# Editing an antibody against a helix-turn-helix domain protein

The target is a helix-turn-helix domain protein from Streptobacillus moniliformis, possibly just one domain of it.

Target sequence: MKKSSNFKFRLKEALKIKNISQRMLALQTNLAPATIANYLNGRNSAKYENIEKISKVLNVDPQWLDGYDVPFSNLYANYSFTAEEKKYLDNWLNTNQLYFDSLNITSIDKENLKQAMIESFIRSLKNKDK

The binder is an antibody Fv.

Starting sequences: VH: EVQLQQSGAELVKPGASVKLSCTASGFDLAFWFMHWVKQRPEQGLEWIGRILLVVGDLKYDPKFQGKATITADTSSNTAYLQLSSLTSEDTAVYYCARGLTMEYWGQGTTLTVSS VL: DIVLTQSQKFMSTSVGDRVSVTCKASQNVDDFLAWYQQKPGQSPKALIYSASNRYSGVPDRFTGSGSGTDFTLTISNVQSEDLAEYFCQQLYDSPLTFGGGTKLEIK

Co-folded model of the target and the binder:
């Protein structure tokens, strides 16, 4: 696997994308707030165990978070969509994004709901193939 | 093999709109950051914006908001850049690039806006 | 917007020389800086990520250094194929701005 970044940079970007604070990440990973802060300022490197904990909370691929040139998410990256299935997924995400933006819920809950819907969609496609 | 194949050169009139395409092969576009970059002679490279479809992340340089619209179509594995209300200032080469750190680049599309 | 200044727009050198291309950021960008090479008629090619790390396949005569606001791309033992324009880019904050470029000419 090729690297194109590092954990510090990927963590900073992932927090921005997911709209989650350092404090909330520390809480949800059961890591000390100082541990998260030291990852972001580069004072400490993370053992893979903590990269995995953080990646699960942020719902990103742990190898992506560690700076490797891999897909952002491991949730459905290994599923091979047909062109028709990709069209349905794209329409579904675009249609539901406006609805989710209208809900008065946290960014974390919004993201978790989107991931749950994508996961359910993928399972539905896999079951049809069987 | 990772490839980004961009659409062919465009010659358009001022005031029109154009939609440039960037078709990905060797990877699923939905799971990768896709960027658009403008290059004019003597003015260097200008980042337009990026999309990460799987989470709905869409960001623009403010100076391109209202001018540029970035979309993607997972069924055709293609990213798009639409430019509206074209002027001579939009004459440029437009690149797509993949990855958070823009490690893979398309071949570029030349857009000429001329009356 | 974070402004990246490449103070030398043109540099002329000879094969075998050592040349340094500078990039100065208007604010701290940590080590979130990339370098690109664009040969005439080609698209940009990524050379350096995180200020100092070469991408796979990039010759080791290309060396990135710096952090914070001051960055340097050094090309040792310059080759004729290094004729290109070199750009820095900050990835610290949106918009992800580029430097103005430095054209390297080989005598």
């Amino acid at each position: 696997m090729k690297k194109s970044s590092n954990f510090k940079f990927r963590l900073k970007e992932a927090l921005k994308i997911k709209n989650i604070s350092q404090r909330m990440l520390a809480l949800q990973t059961n890591l000390a707030p100082a541990t998260i802060a030291n990852y972001l300022n580069g004072r400490n490197s993370a053992k893979y165990e903590n990269i995995e904990k953080i990646s699960k909370v942020l719902n990103v691929d742990p190898q992506w978070l560690d700076g490797y040139d891999v897909p952002f998410s491991n949730l459905y990256a290994n599923y091979s969509f047909t062109a028709e299935e990709k069209k349905y997924l794209d329409n579904w995400l675009n249609t539901n994004q406006l609805y989710f933006d209208s809900l008065n819920i946290t960014s974390i809950d919004k993201e978790n709901l989107k991931q749950a819907m994508i996961e359910s969609f993928i399972r539905s496609l896999k079951n049809k193939d069987k | 093999e990772v490839q980004l194949q961009q659409s062919g050169a465009e010659l358009v009139k001022p005031g029109a709109s154009v939609k440039l395409s960037c078709t990905a092969s060797g990877f699923d576009l939905a799971f990768w950051f896709m960027h658009w970059v403008k290059q004019r002679p003597e003015q260097g490279l200008e980042w337009i914006g990026r999309i990460l479809l799987v989470v709905g992340d869409l960001k623009y340089d403010p100076k391109f908001q209202g001018k540029a619209t970035i979309t993607a179509d997972t069924s055709s594995n293609t990213a798009y850049l639409q430019l509206s209300s074209l002027t001579s200032e939009d004459t440029a080469v437009y690149y797509c690039a993949r990855g958070l750190t823009m490690e893979y680049w398309g071949q570029g599309t030349t857009l000429t806006v001329s009356s | 917007d974070i402004v990246l200044t490449q103070s030398q727009k043109f540099m002329s050198t000879s094969v075998g020389d050592r040349v340094s291309v500078t990039c100065k950021a208007s604010q701290n960008v940590d080590d979130f800086l990339a370098w690109y090479q664009q040969k005439p008629g080609q698209s940009p090619k990524a050379l350096i990520y995180s200020a100092s790390n070469r991408y796979s396949g990039v010759p080791d005569r290309f060396t990135g250094s710096g952090s914070g606001t001051d960055f340097t791309l050094t090309i040792s033992n310059v080759q004729s194929e290094d004729l290109a324009e070199y750009f820095c880019q900050q990835l610290y904050d949106s918009p992800l701005t580029f430097g103005g470029g430095t054209k390297l000419e080989i005598k």

The site spans the target's lysine-rich N-terminus, the adjoining helix and a loop from Asp69 to Asn74. Binder residues are marked heavy or light and numbered sequentially along each chain; all others are the target's. Every structure and binding effect here comes from evaluating computer-generated interfaces, not from measurement.

## 1. Heavy 32

What's the likely effect of phenylalanine in place of heavy Trp32?

Prediction: Likely a large loss in binding. The tryptophan, in CDR-H1, lies against Asp69, Val70 and Pro71. A smaller, wholly nonpolar ring may suit that loop less well, but the variant has no reliable pose to inspect.

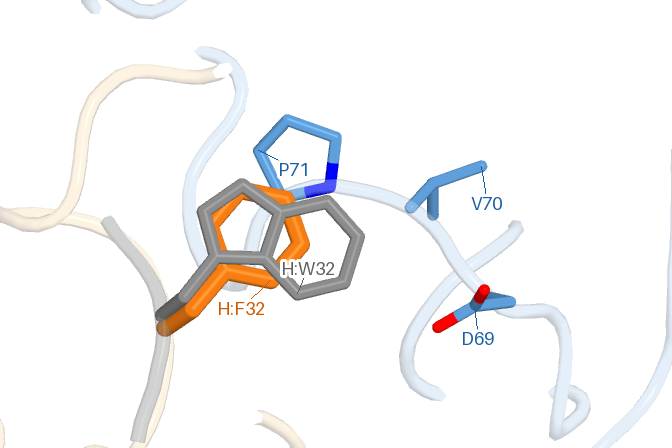
Phenylalanine (orange) in place of heavy Trp32 (gray), overlaid on the earlier pose beside target Asp69, Val70 and Pro71 (blue). Here and below, any dashes link polar atoms that lie close in one sampled model; only those that persist from model to model count as bonds in the text.

## 2. Heavy 52 and 104, light 32 and 92

Is the candidate stronger or weaker with isoleucine in place of heavy Leu52, asparagine in place of heavy Tyr104, tryptophan in place of light Phe32 and arginine in place of light Tyr92?

Prediction: Much weaker, it seems, with no convincing placement. The edits alter side chains against Phe72 and the Lys8, Phe9 and Lys12 patch. Arginine beside Lys12 could be repelled, though no single edit can be blamed.

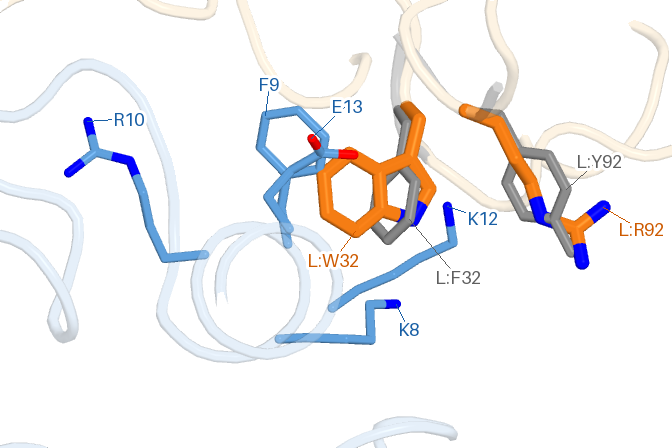
Tryptophan at light 32 and arginine at light 92, overlaid on the earlier pose near target Lys8, Phe9 and Lys12.

## 3. Heavy 31 and 54, light 32 and 93

Would a variant be preferred with asparagine in place of heavy Phe31, glycine in place of heavy Val54, tyrosine in place of light Phe32 and asparagine in place of light Asp93?

Prediction: No, the current lead should bind better. The asparagines add hydrogen bonds to Ser73 and Lys16, and the tyrosine preserves its position's contacts. However, heavy 31 leaves Pro71, heavy 54 now only grazes Tyr76, and light Asp30 loses its salt bridge to Lys8. Those losses may outweigh the gains.

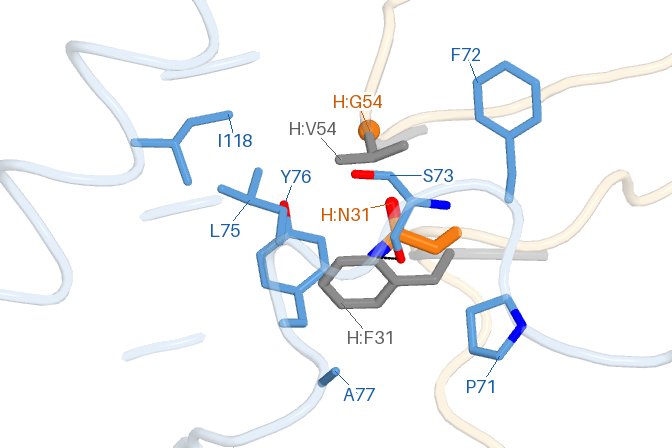
Asparagine at heavy 31 and glycine at heavy 54, near target Pro71, Ser73 and Tyr76.

## 4. Light 91

Quick check on lysine in place of light Leu91: gain, loss or wash?

Prediction: A large loss, with no dependable pose. This CDR-L3 leucine rests on Phe9, and a charge is probably unwelcome against that greasy ring in a lysine-rich helix.

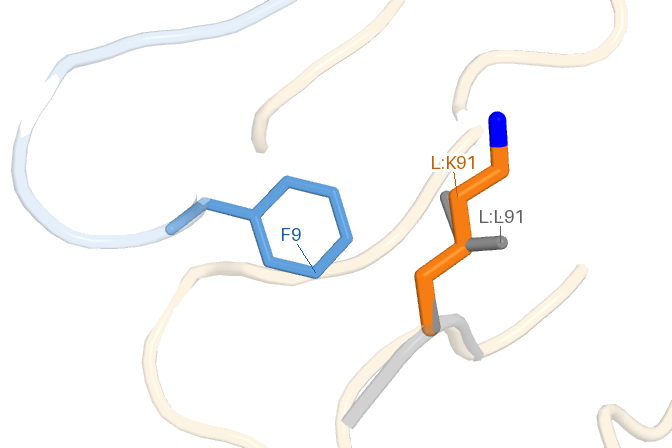
Lysine at light 91, overlaid on the earlier pose beside target Phe9.

## 5. Light 92

What's the likely effect of glutamate in place of light Tyr92?

Prediction: Likely a gain in binding. The tyrosine leans on Lys12 and hydrogen-bonds to it through its backbone. Glutamate keeps that bond, adds a backbone bond to Lys16 and forms a salt bridge with Lys12. Charge pairing plausibly outweighs the loss of heavy Glu103's bond to Ser4. This variant becomes the current lead.

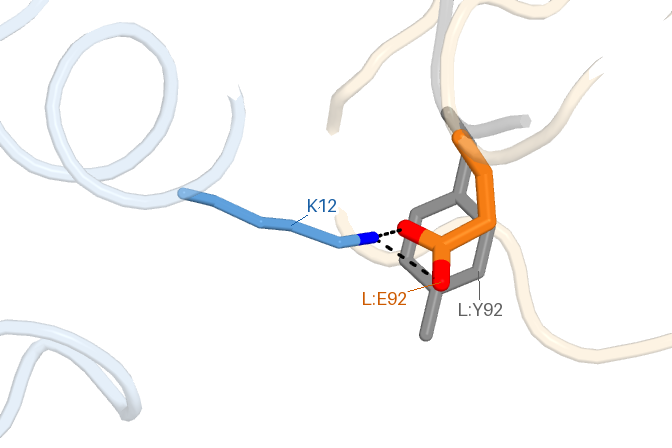
Glutamate at light 92, with target Lys12.

## 6. Heavy 101

Does glutamate in place of heavy Thr101 make a stronger or weaker candidate?

Prediction: Stronger, it seems. This CDR-H3 threonine bonds to Ser4's backbone and touches Phe9. The longer, acidic glutamate stays on Phe9, bonds to Ser5 and reaches Arg10 for a salt bridge, which probably helps. Heavy Glu103 and heavy Tyr104 also engage Lys2. The edit joins the current lead.

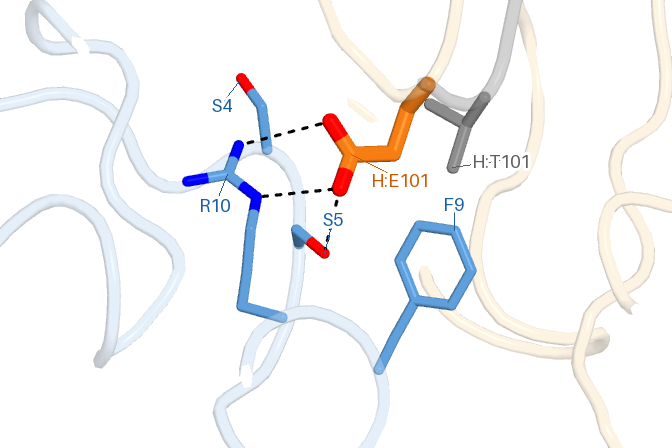
Glutamate at heavy 101, with target Ser4, Ser5, Phe9 and Arg10.

## 7. Heavy 28

Would histidine in place of heavy Asp28 be preferred?

Prediction: No, neither is expected to bind better, so aspartate stays. In the current lead it touches Asn78 and bonds to Tyr79's backbone. Histidine makes no lasting contact and the pose shifts, suggesting those contacts are dispensable.

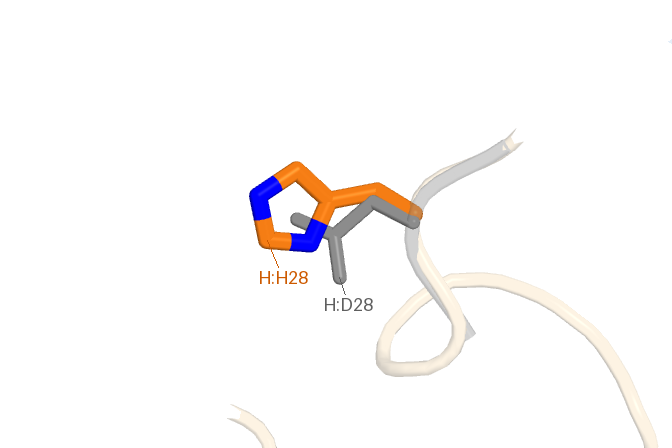
Histidine at heavy 28, with the old binder overlaid on the new pose and no target residue close enough to draw.

## 8. Heavy 104

Glycine in place of heavy Tyr104: gain, loss or wash?

Prediction: A wash, and tyrosine stays. Its hydrogen bond to Lys2 disappears, as does heavy Glu103's salt bridge there, while new packing appears elsewhere. Bonds to this terminal lysine may be worth little.

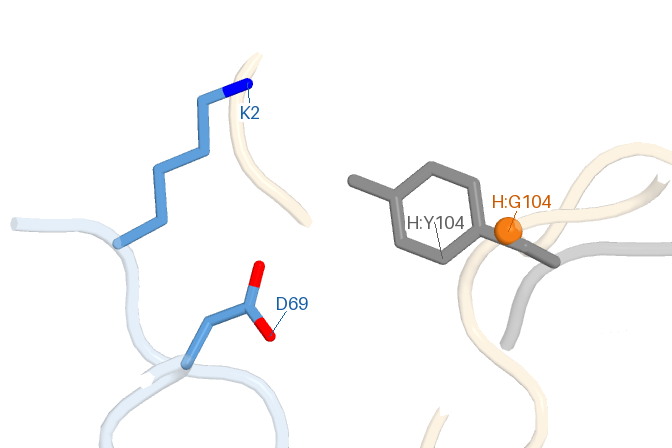
Glycine at heavy 104, with target Lys2 and Asp69.

## 9. Heavy 33, 55 and 104, light 93

What's the likely effect of lysine in place of heavy Phe33, isoleucine in place of heavy Val55, aspartate in place of heavy Tyr104 and asparagine in place of light Asp93?

Prediction: Likely a large loss in binding, with no trustworthy pose. In the current lead, heavy Phe33 and heavy Val55 cover Ile17, and light Asp93 pairs with Lys16. Putting a charge on the nonpolar patch and neutralizing that acid could both hurt, but their effects cannot be separated.

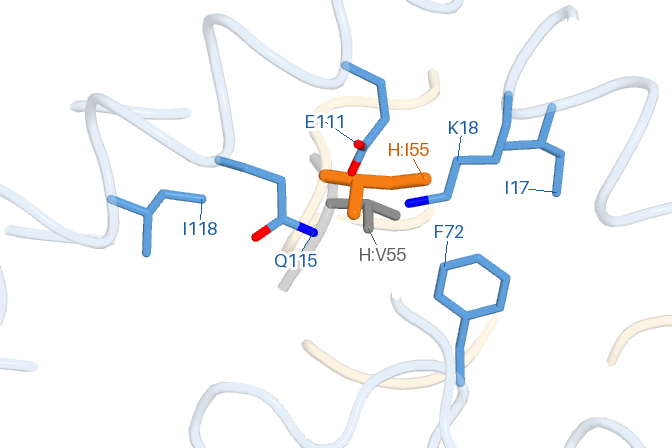
Isoleucine at heavy 55, near target Ile17, Phe72 and Gln115.

## 10. Heavy 98

Does tyrosine in place of heavy Arg98 make a stronger or weaker candidate?

Prediction: Much weaker, it seems, and the model cannot place it confidently. The arginine, at the base of CDR-H3, forms a salt bridge with Asp69. Tyrosine lacks the charge, and its rigid ring may also fit poorly.

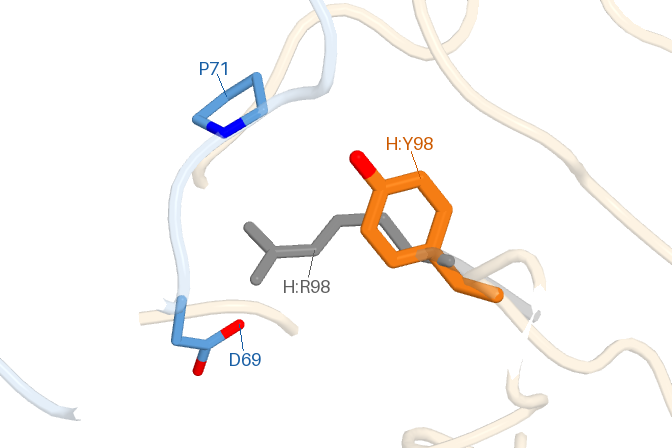
Tyrosine at heavy 98, with target Asp69 and Pro71.

## 11. Heavy 31, 53 and 55, light 50

Would a variant be preferred with aspartate in place of heavy Phe31, alanine in place of heavy Leu53, isoleucine in place of heavy Val55 and leucine in place of light Ser50?

Prediction: Yes, it should bind better, and all four edits enter the current lead. Aspartate gives up Tyr76 but keeps the backbone bond to Phe72 and adds bonds to Ser73 and Asn74, a plausible benefit on this loop. Alanine drops a Phe81 contact, while isoleucine settles on Phe72 and Glu111. Leucine trades a bond to Asn6 for packing on Ser5, Asn6 and Phe9. Heavy Asp28 also pairs with Lys86. The credit belongs to the set.

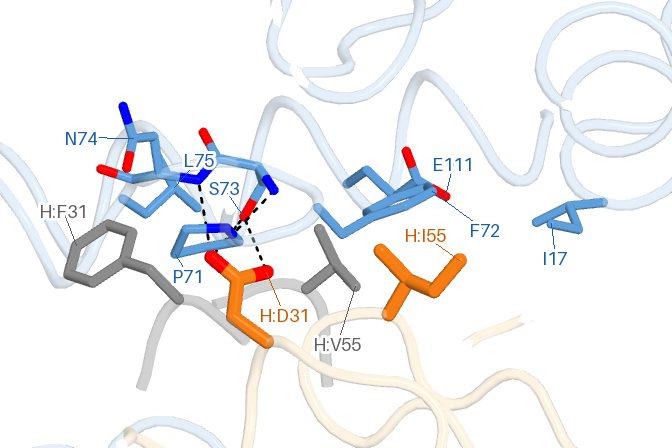
Aspartate at heavy 31 and isoleucine at heavy 55, near target Phe72, Ser73, Asn74 and Glu111.

## 12. Heavy 32

Tyrosine in place of heavy Trp32: gain, loss or wash?

Prediction: A wash, so tryptophan stays. Tyrosine covers Val70 and Pro71 but not Asp69, and heavy Asp31 loses its Ser73 bonds. Unlike phenylalanine, both tolerated rings carry a polar group. That may matter, although step 1 began from a different design.

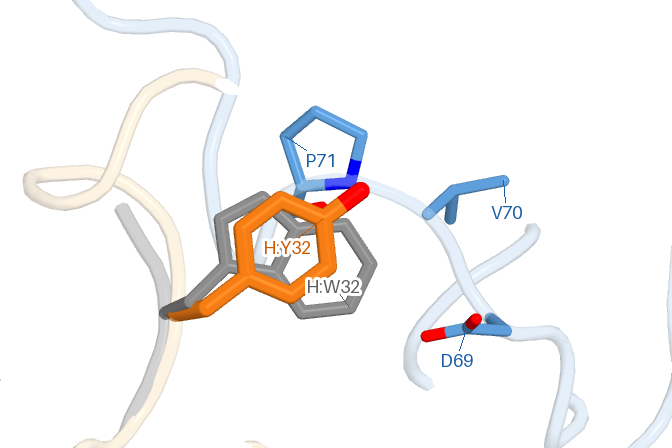
Tyrosine at heavy 32, with target Asp69, Val70 and Pro71.

## 13. Heavy 57 and 100, light 49 and 50

What's the likely effect of threonine in place of heavy Asp57, glutamine in place of heavy Leu100, glycine in place of light Tyr49 and valine in place of light Leu50?

Prediction: Likely a large loss in binding. Glutamine bonds to Glu13 but loses leucine's contact with Trp64, and glycine gives up most of the packing on Ser4 and Ser5. Valine keeps its position's contacts, while heavy 57 had hardly any. Lost packing is a plausible cause, though heavy Asp31's Ser73 bonds also go.

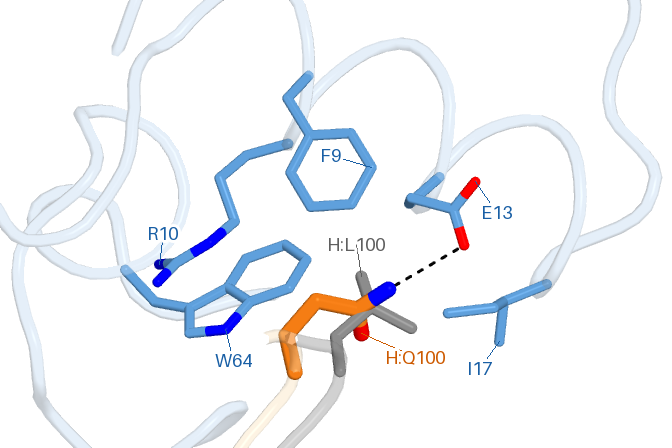
Glutamine at heavy 100, near target Phe9, Glu13 and Trp64.

## 14. Heavy 33, light 31, 49 and 91

Is the candidate stronger or weaker with leucine in place of heavy Phe33, histidine in place of both light Asp31 and light Tyr49, and isoleucine in place of light Leu91?

Prediction: Much weaker, it seems, with no credible pose. The edits remove an acid paired with Lys8 and reshape side chains against Ile17, Phe72, Ser4 and Phe9. Any of these could contribute.

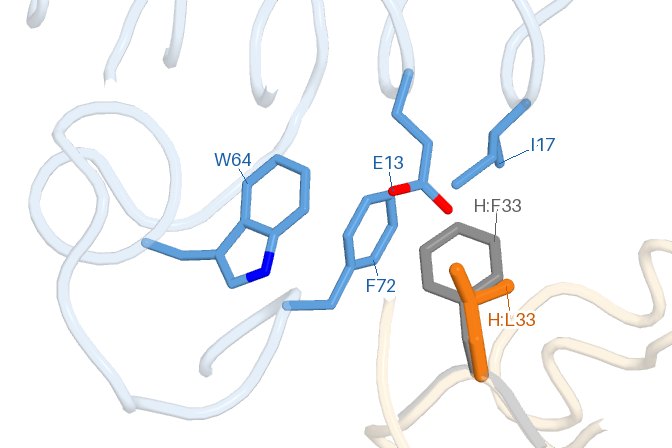
Leucine at heavy 33, near target Ile17 and Phe72.

## 15. Heavy 52 and 98, light 31 and 91

Would a variant be preferred with tyrosine in place of both heavy Leu52 and light Leu91, lysine in place of heavy Arg98 and histidine in place of light Asp31?

Prediction: No, the current lead should bind far better, and the variant's placement is uncertain. Tyrosines may crowd Phe72 and Phe9, where the leucines sit, and the salt-bridge partners of Asp69 and Lys8 both change. No cause is isolated.

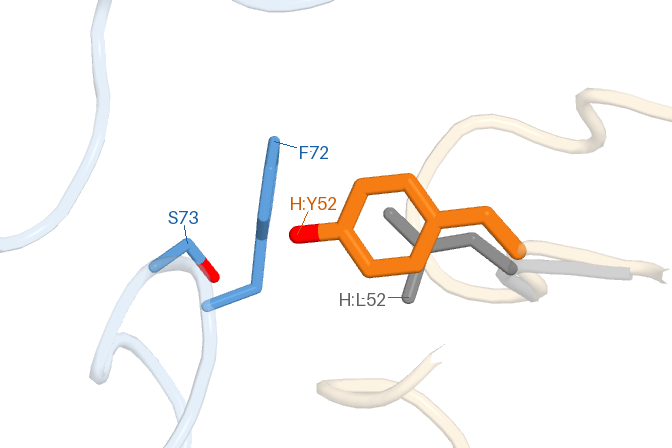
Tyrosine at heavy 52, overlaid on the earlier pose beside target Phe72 and Ser73.

## 16. Light 55

Glutamine in place of light Tyr55: gain, loss or wash?

Prediction: A wash, and tyrosine stays. Packing on Ser4 gives way to a hydrogen bond, with more packing nearby. Salt bridges to Lys2, Glu13 and Asp69 vanish, so the contacts do not readily explain the tie.

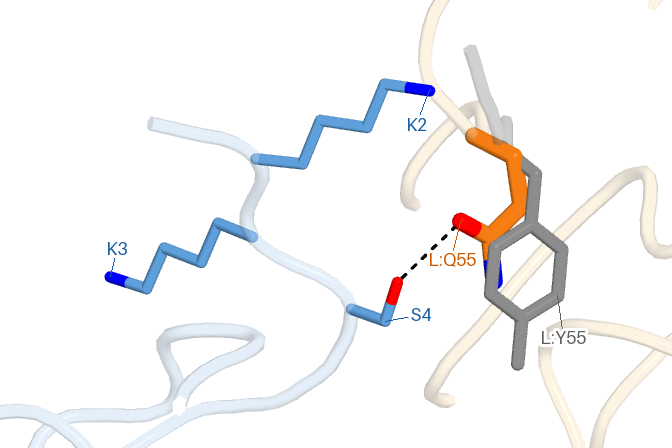
Glutamine at light 55, with target Lys2, Lys3 and Ser4.

## 17. Light 50

What's the likely effect of serine in place of light Leu50?

Prediction: Likely no real change, so leucine stays. The reversal swaps packing on Ser5, Asn6 and Phe9 for the original bond to Asn6. This suggests that step 11's gain comes mainly from its heavy-chain edits.

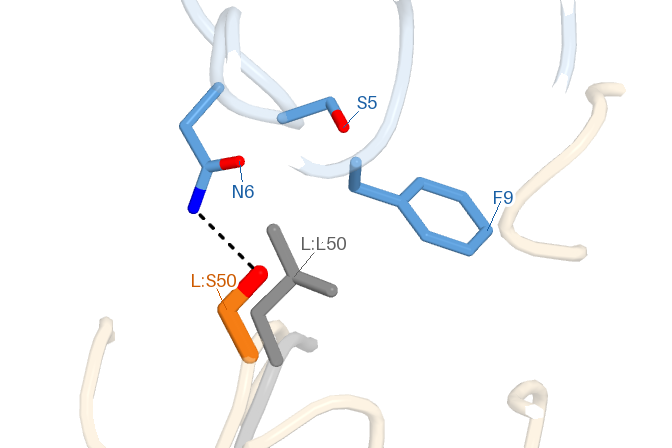
Serine at light 50, with target Ser5, Asn6 and Phe9.

## What does this target want from a binder?

The best design comes from step 11 and is predicted to bind far better than the start, with a confidently modelled interface. It carries heavy Asp31, Ala53, Ile55 and Glu101, and light Leu50 and Glu92.

Final sequences: VH: EVQLQQSGAELVKPGASVKLSCTASGFDLADWFMHWVKQRPEQGLEWIGRILAVIGDLKYDPKFQGKATITADTSSNTAYLQLSSLTSEDTAVYYCARGLEMEYWGQGTTLTVSS VL: DIVLTQSQKFMSTSVGDRVSVTCKASQNVDDFLAWYQQKPGQSPKALIYLASNRYSGVPDRFTGSGSGTDFTLTISNVQSEDLAEYFCQQLEDSPLTFGGGTKLEIK

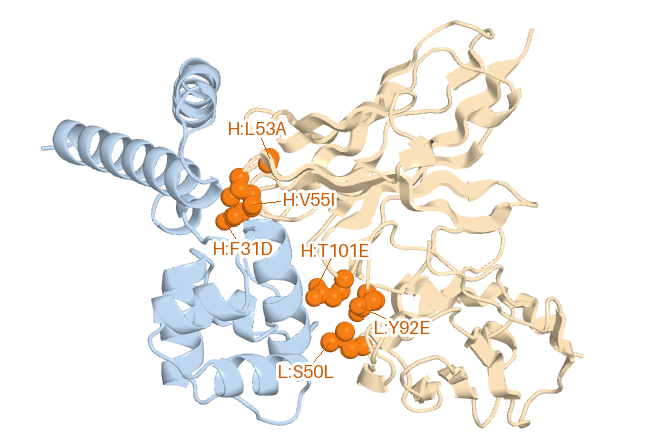
The whole final complex, with the target pale blue, the binder pale orange and side chains changed from the start as orange spheres.

The predictions favor acids facing the basic helix, most clearly glutamate at light 92 for Lys12 and at heavy 101 for Arg10. Light aspartates 30, 31 and 93 extend the pattern to Lys8 and Lys16.

They also favor keeping nonpolar cover: light Leu91, light Phe32 and heavy Leu100 on Phe9, and heavy Phe33 and heavy Leu52 around Ile17 and Phe72, although most of these are only edited in groups. Along the Asp69 loop, they favor arginine at heavy 98, tryptophan or tyrosine at heavy 32 and, less certainly, aspartate at heavy 31.

Heavy 28 and 104 and light 50 and 55 appear tolerant. The clearest edits to avoid are lysine at light 91, phenylalanine at heavy 32 and tyrosine at heavy 98.